Fitting a minibinder to a Hymenobacter periplasmic heavy metal sensor

A binding site that mixes nonpolar and charged side chains poses two problems at once: a partner has to cover the greasy surface, and it has to leave the nearby charges either paired or in water. The largely helical site on a periplasmic heavy metal sensor from Hymenobacter is of this kind, and the partner here is an 83-residue minibinder. All structures and changes in binding described below come from computation, not measurement.

Target sequence: MKKLLAAACLLAGLTGAASANGPGDEPKSYPKSVAVHATALTQALARRIHFNEGQYVQIKKLHLNYLEQRRQLEFELNLANAPAAERDEQLAASQRQYEQALTNMFDPGQRLAYQQLRASFTAHRL

Starting binder: DLISIDEVVKEALNLKNKVLKKVNKKNLKKAELAVDALDLIDVELFPVEVSEELSDEEKQKLFEKALKKLEKVKEYYEKNIAP

Here is the predicted structure of the unmutated complex.
Amino acid sequence: MKKLLAAACLLAGLTGAASANGPGDEPKSYPKSVAVHATALTQALARRIHFNEGQYVQIKKLHLNYLEQRRQLEFELNLANAPAAERDEQLAASQRQYEQALTNMFDPGQRLAYQQLRASFTAHRL
Amino acid sequence: DLISIDEVVKEALNLKNKVLKKVNKKNLKKAELAVDALDLIDVELFPVEVSEELSDEEKQKLFEKALKKLEKVKEYYEKNIAP
């Protein structure tokens, strides 16, 4: 078992379980698209911003959580027929929170490299 | 030779928005399948956009794979979600 499960969120991030969905408070299972997407984004970032194994684990977990949370939010807002302005604002807020969490893991040199790549990094483009 | 990538990404996003506009409790699983497939198009195109190591031929093959997937999801949308 990798420490990535212990470093996720305080509650759901302790997913701890070797099962596909971890503890009962986590999403039941990540859709395969989310898992593939999170891995691809993390690997693409790692190729351009050289970071250590601990950063890699934390960033991958951040991507897993962000992408699943965004996916759920997109369906929830549309199932509820939320107004377009509300949907746009909530999705933008989610993206801003992700970008802040991601860049908070970087030192200044890594942040500079990230800025050069920003347009290419997210499920929906930075 | 990467300009058409932007058009495929835009088409995938447009189709995703159409799927989400049509989502309801009856078609939720179909909509999830379509959205999940469309999100992977972006992932498949990411190396084409940013890789300095892939040859033009490798980039073209990845692009064609993504385009084929987009056309399959369009067909799925028209038959299973748009009605």

The binder's first helix and the following loop meet the target around F75, while its second helix runs from there past target S33 and H37 to R125. Every substitution is made in the binder, on the best version so far, called the working design.

The first design combines N17D and P47K, at positions with no steady target contact. The pair likely makes the binder tighter than the starting sequence. D17 stays off the target, but binder K47 and F46 now touch target A40, and binder L28 reaches target L79. Removing a proline may steady the second helix, although the two effects cannot be separated. Both substitutions are carried forward.

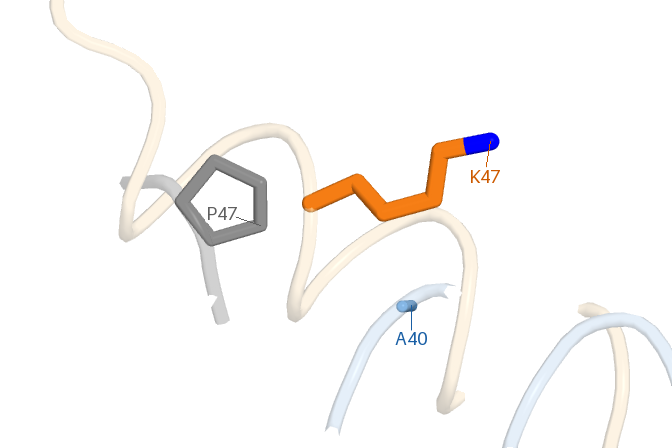
P47K beside target A40, with the old side chain in gray, the new one in orange and the target in blue. Only one of the repeated predictions is pictured each time, with dashes for its possible hydrogen bonds; some don't hold up in repeat predictions, and the text doesn't count them.

Next, D36K replaces an aspartate paired with target R71, and V43L a valine resting against target V36 and H37. Together they yield a looser predicted binder and are dropped. K36 touches target S33, L43 meets target H37 and A40, and binder L40 loses target S33 and V36. Either the forfeited salt bridge or crowding by the leucine could be responsible.

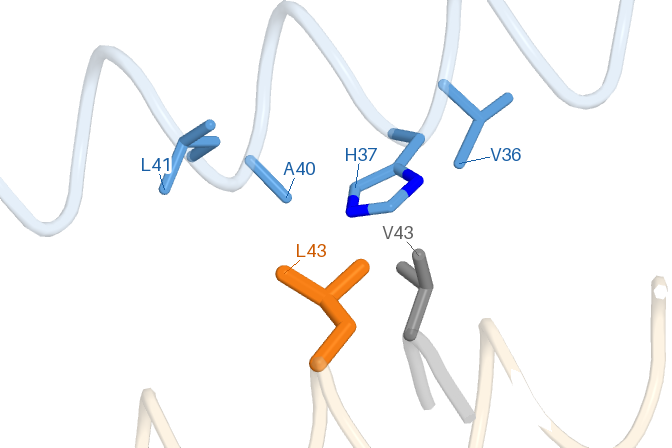
V43L among target V36, H37, A40 and L41.

L20F alters a leucine lying against target E74, F75 and N78, and K21A a lysine that grazes target N78. This binder is a predicted hit comparable to the working design, which stands. F20 keeps the leucine's partners, although binder K16 loses its salt bridge to target E74. The position appears to accept a larger nonpolar group.

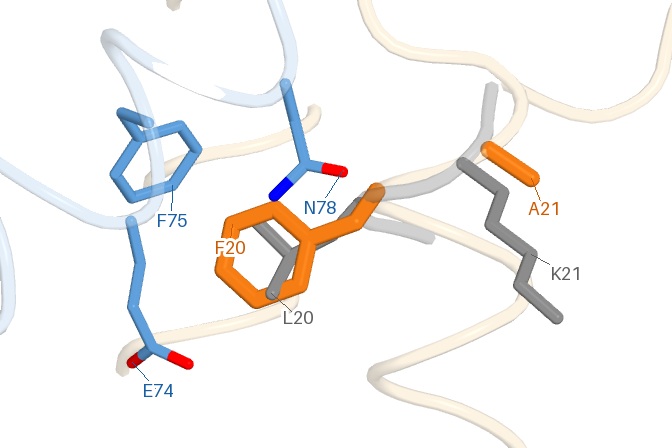
L20F and K21A with target E74, F75 and N78.

V35K and V50L replace valines that respectively touch target F75 and brush target R47. They likely leave the binder neither tighter nor looser, and are not kept. K35 retains its contact and pairs with target E74, L50 makes a backbone hydrogen bond to target R48, and binder E52 pairs with target R47 and R48. Losses elsewhere, including the bridge from binder K16 to target E74, may cancel these gains.

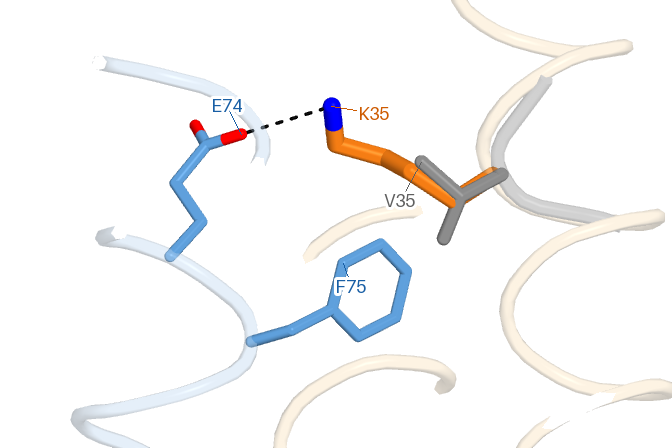
V35K beside target E74 and F75.

D6N changes a residue that only skims target H124, while F46D removes a ring lying across target A40, L41, A44, F121 and R125. The computed result is a far looser binder. N6 has no steady contact, and D46 offers just a salt bridge to target R125. An ion pair is probably poor compensation for so much uncovered nonpolar surface.

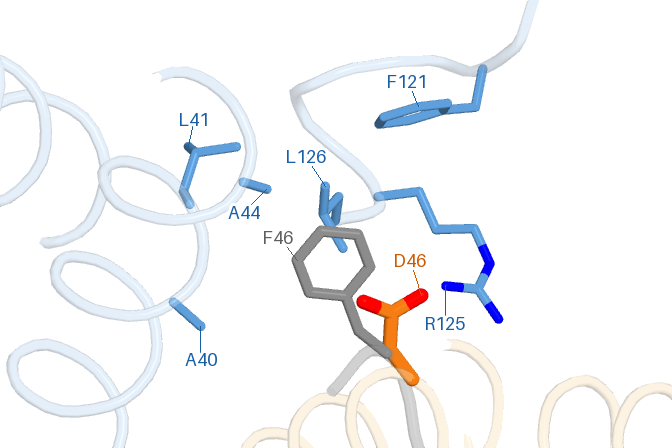
F46D with target A40, L41, A44, F121 and R125.

E32V and E49V remove glutamates, the first touching target F75 and the second paired with target R125. The modelled hit is comparable to the working design and is not adopted. V32 still meets target F75, and V49 touches target H124. Binder D42 also loses its bridge to target R125, which suggests that these ion pairs are dispensable or that the new packing offsets them.

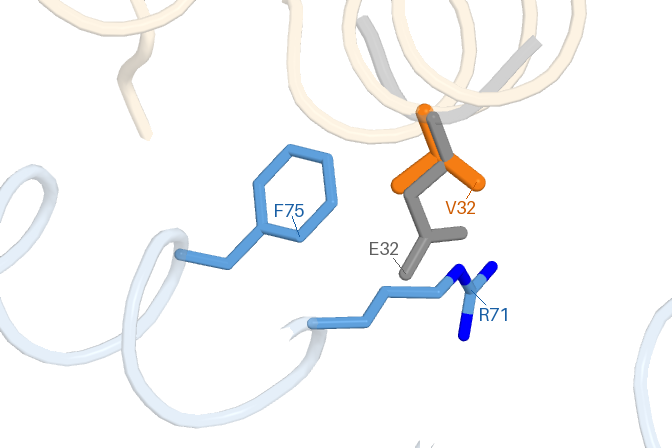
E32V near target R71 and F75.

N24V alters a loop residue at the fringe of target L79, and V43Y enlarges the valine against target V36 and H37. They likely make the binder much looser. V24 remains peripheral, while Y43 touches target S33 and hydrogen-bonds to target H37 but leaves target V36. Binder V23 also loses target F75. A bulky ring may fit poorly where valine sits snugly.

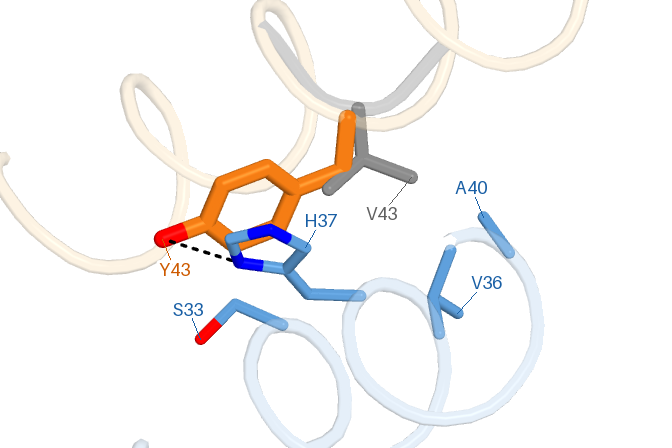
V43Y among target S33, V36, H37 and A40.

V43S changes the same valine, and F46Y adds a hydroxyl to the ring covering the patch around target A40 and A44. The pair yields a binder expected to be looser. S43 hydrogen-bonds to target H37 and the backbone of target S33. Y46 bonds to the backbone of target L126 but gives up target A44 and F121. The new bonds may not repay the cost of taking hydroxyl groups out of water.

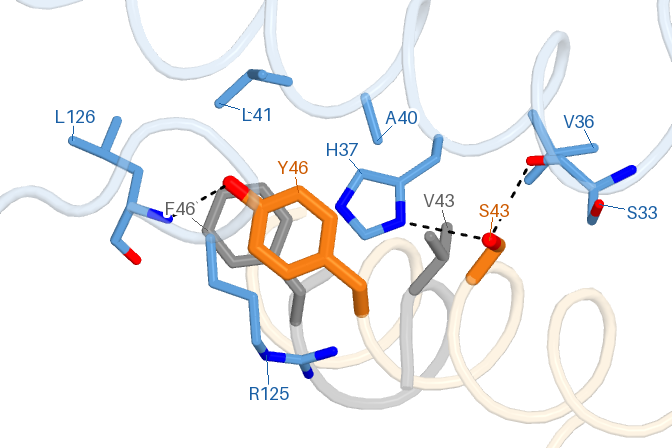
F46Y and V43S with target S33, H37, A40, L41, R125 and L126.

D36P removes the partner of target R71, and F46R replaces the phenylalanine on that same nonpolar patch. This binder is predicted to be a far weaker hit. P36 touches target S33, and R46 scarcely reaches target R125. Proline may distort the second helix, and arginine seems ill suited to a greasy surface bordered by another positive charge.

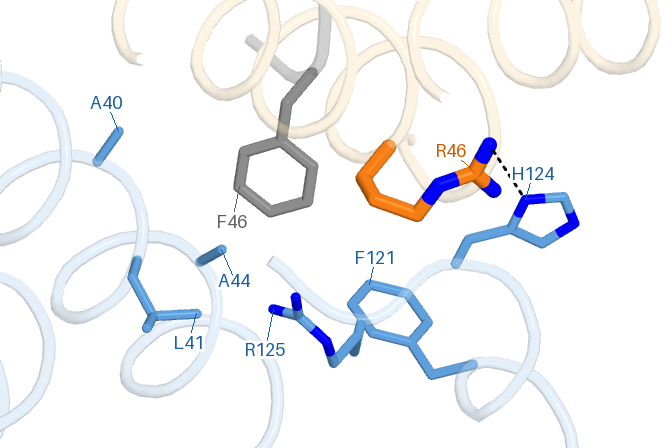
F46R with target A40, L41, A44, F121 and R125.

V23P alters a loop valine nestled against target F75, N78 and L79, and A31V an alanine that grazes target F75. They likely loosen binding greatly. P23 holds only target L79, and V31 remains marginal. Lost packing in the loop, perhaps imposed by proline's restricted backbone, is a plausible cause.

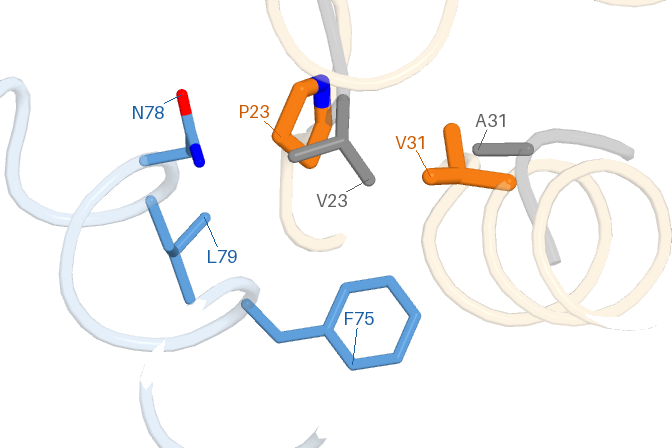
V23P and A31V beside target F75, N78 and L79.

K25M changes a lysine just within reach of target L79, and L40M a leucine against target K32, S33 and V36. They yield a binder computed to be equivalent, so the working design stays. M40 keeps the same partners, and M25 settles on target L79 as binder L28 leaves it, apparently an even trade.

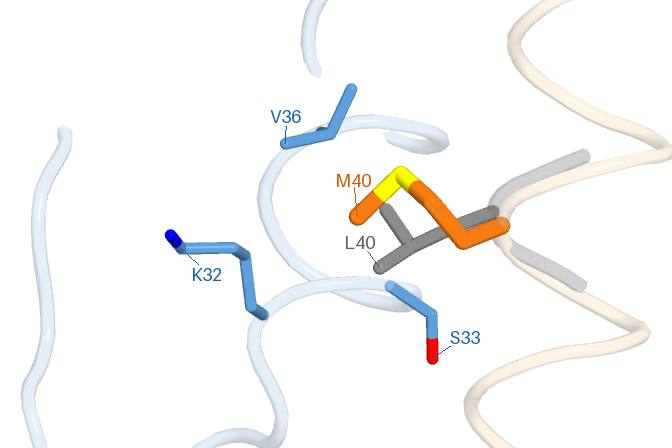
L40M with target K32, S33 and V36.

L20T shortens the leucine on target E74, F75 and N78, while D39N neutralizes a residue skimming target S33. The predicted hit is much weaker. T20 merely brushes target N78, N39 stays peripheral, and binder D42 and F46 lose contacts with target R125. Threonine is probably too short and polar to fill a space that leucine and phenylalanine both occupy.

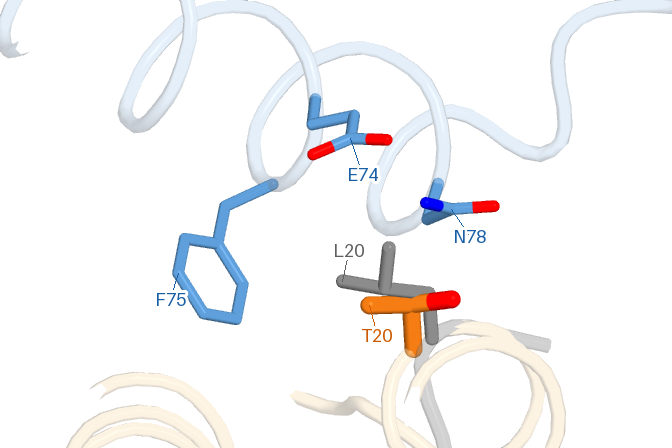
L20T beside target E74, F75 and N78.

D36E lengthens the aspartate paired with target R71, and V50F enlarges the valine that brushes target R47. They likely make the binder tighter, and both enter the working design. E36 exchanges the salt bridge for hydrogen bonds to the side chain of target S33 and the backbone of target K32 and S33. F50 lies against target F121 and makes a backbone hydrogen bond to target R48, which also pairs with binder E52. The longer carboxylate may cap the start of a target helix, where backbone amides lack partners, while the ring covers more nonpolar surface. Neither can be credited alone.

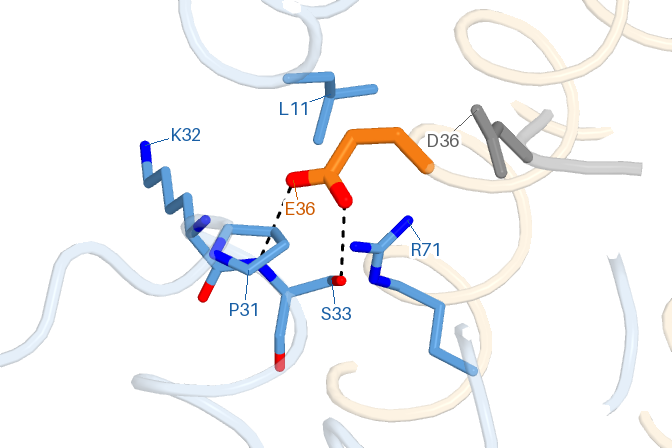
D36E with target P31, K32, S33 and R71.

On this new background, V23W replaces the valine against target F75, N78 and L79, and L33F a leucine with no steady target contact. They yield a looser modelled binder. F33 stays off the target, W23 keeps target F75 and L79 but not N78, and binder L28 loses target F75. Tryptophan may be too large to share this patch with its neighbours.

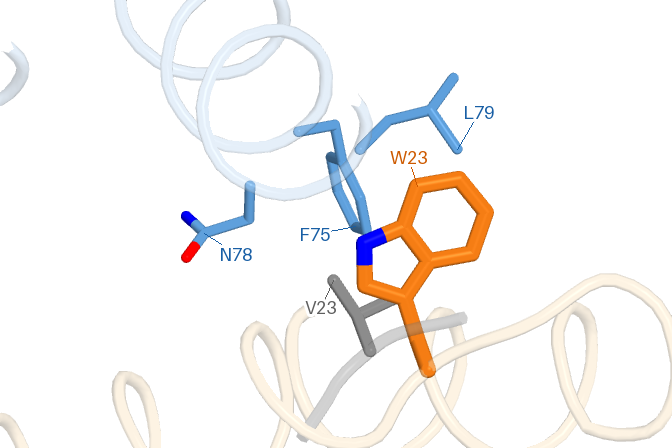
V23W beside target F75, N78 and L79.

L13M and A31V alter residues in glancing contact with target H124 and F75, respectively. The binder is expected to be a comparable hit and is not kept. M13 has no steady contact, and V31 gains target F75 as binder V23 loses it. That A31V is tolerated here points toward V23P as the main cause of the earlier large loss.

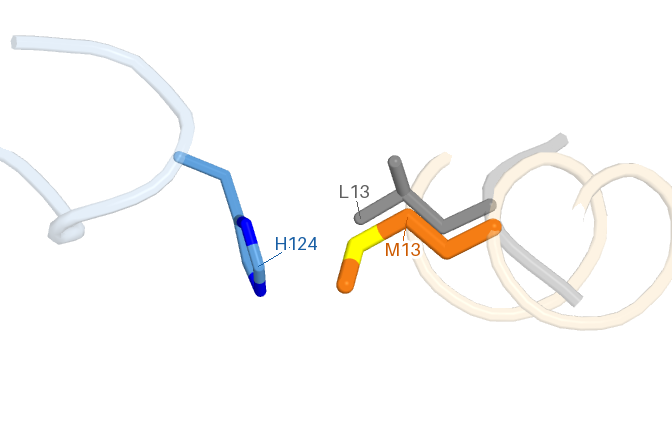
L13M near target H124.

L20Q replaces the leucine on target E74, F75 and N78, and K69M a third-helix lysine with no steady target contact. They likely make the binder far looser. M69 stays off the target. Q20 touches target F75 and hydrogen-bonds to target N78, but losses include the bridge from binder K16 to target E74. As with threonine, a polar group seems a poor stand-in for leucine.

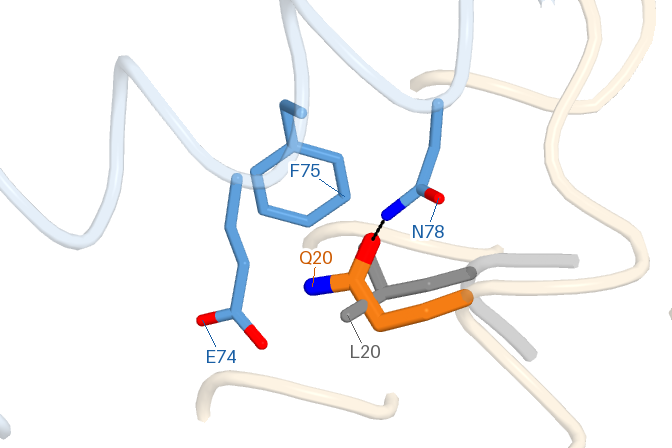
L20Q beside target E74, F75 and N78.

N24T changes the loop residue at the edge of target L79, and F63L a third-helix residue without steady target contact. They yield a binder predicted to match the working design, which is retained. The contacts are essentially unaltered, as would be expected of peripheral positions.

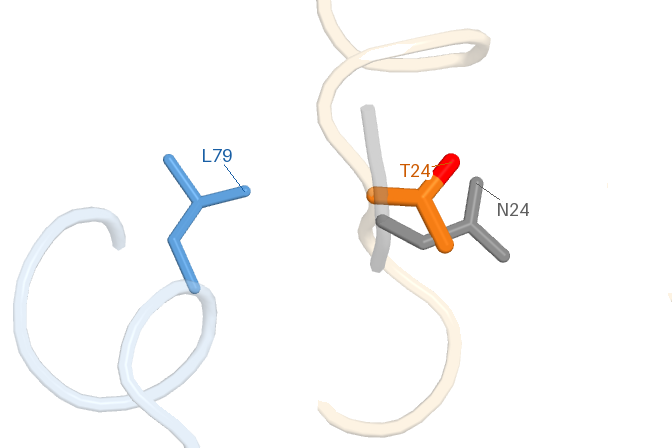
N24T near target L79.

L13Y and E32W place aromatic rings where leucine skims target H124 and glutamate touches target F75. The computed hit is comparable and is not adopted. Y13 meets target H124 and R125, W32 spans target P31 and F75, and binder E36 and D39 pair with target R71, while binder V9 loses target H124. The contacts do not explain why these additions bring no gain.

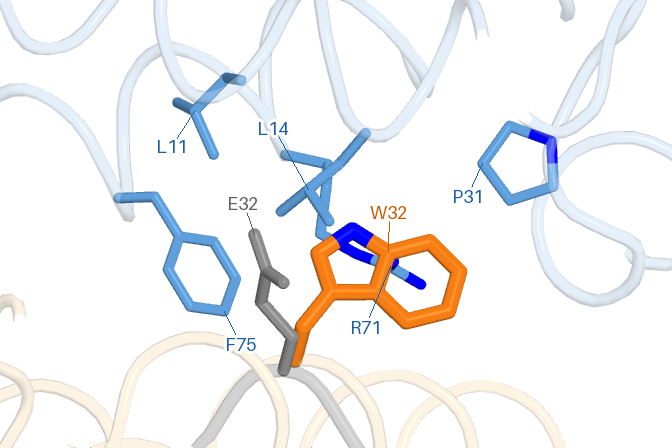
E32W with target L11, L14, P31, R71 and F75.

The best design overall carries N17D, D36E, P47K and V50F. It is predicted to bind far more tightly than the starting binder, through a confidently modelled interface.

Final binder: DLISIDEVVKEALNLKDKVLKKVNKKNLKKAELAVEALDLIDVELFKVEFSEELSDEEKQKLFEKALKKLEKVKEYYEKNIAP

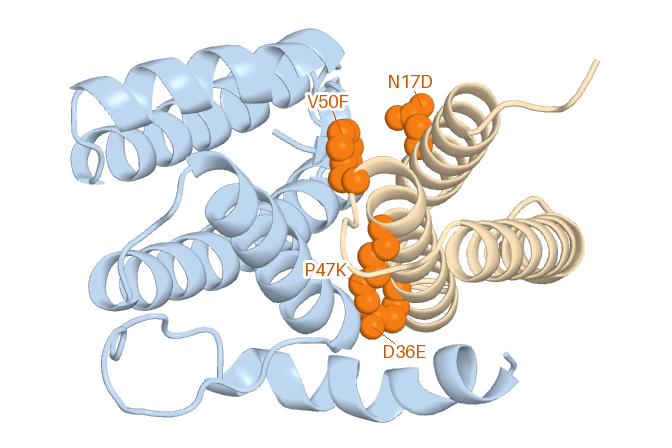
The final complex, with the target in pale blue, the binder in pale orange and side chains that differ from the start as orange spheres.

The predictions favor a binder that covers two nonpolar regions of this target. Around target F75, they favor leucine or phenylalanine at binder position 20 and a compact valine at 23. Around target A40, L41, A44 and F121, they favor phenylalanine at binder position 46, possibly helped by another at 50. Between these regions, the best design has a small nonpolar valine at 43 and a glutamate at 36 that reaches the backbone of target K32 and S33, on a helix free of proline at 47.

Because the substitutions come in pairs, these assignments are inferences. They argue against polar or charged groups at binder positions 20 and 46, extra bulk at 23 and 43, proline at 23 or 36, and a positive charge at 36. Additional salt bridges and aromatic contacts at the rim do not reliably improve predicted binding, and new hydrogen bonds do not appear to make up for lost nonpolar packing.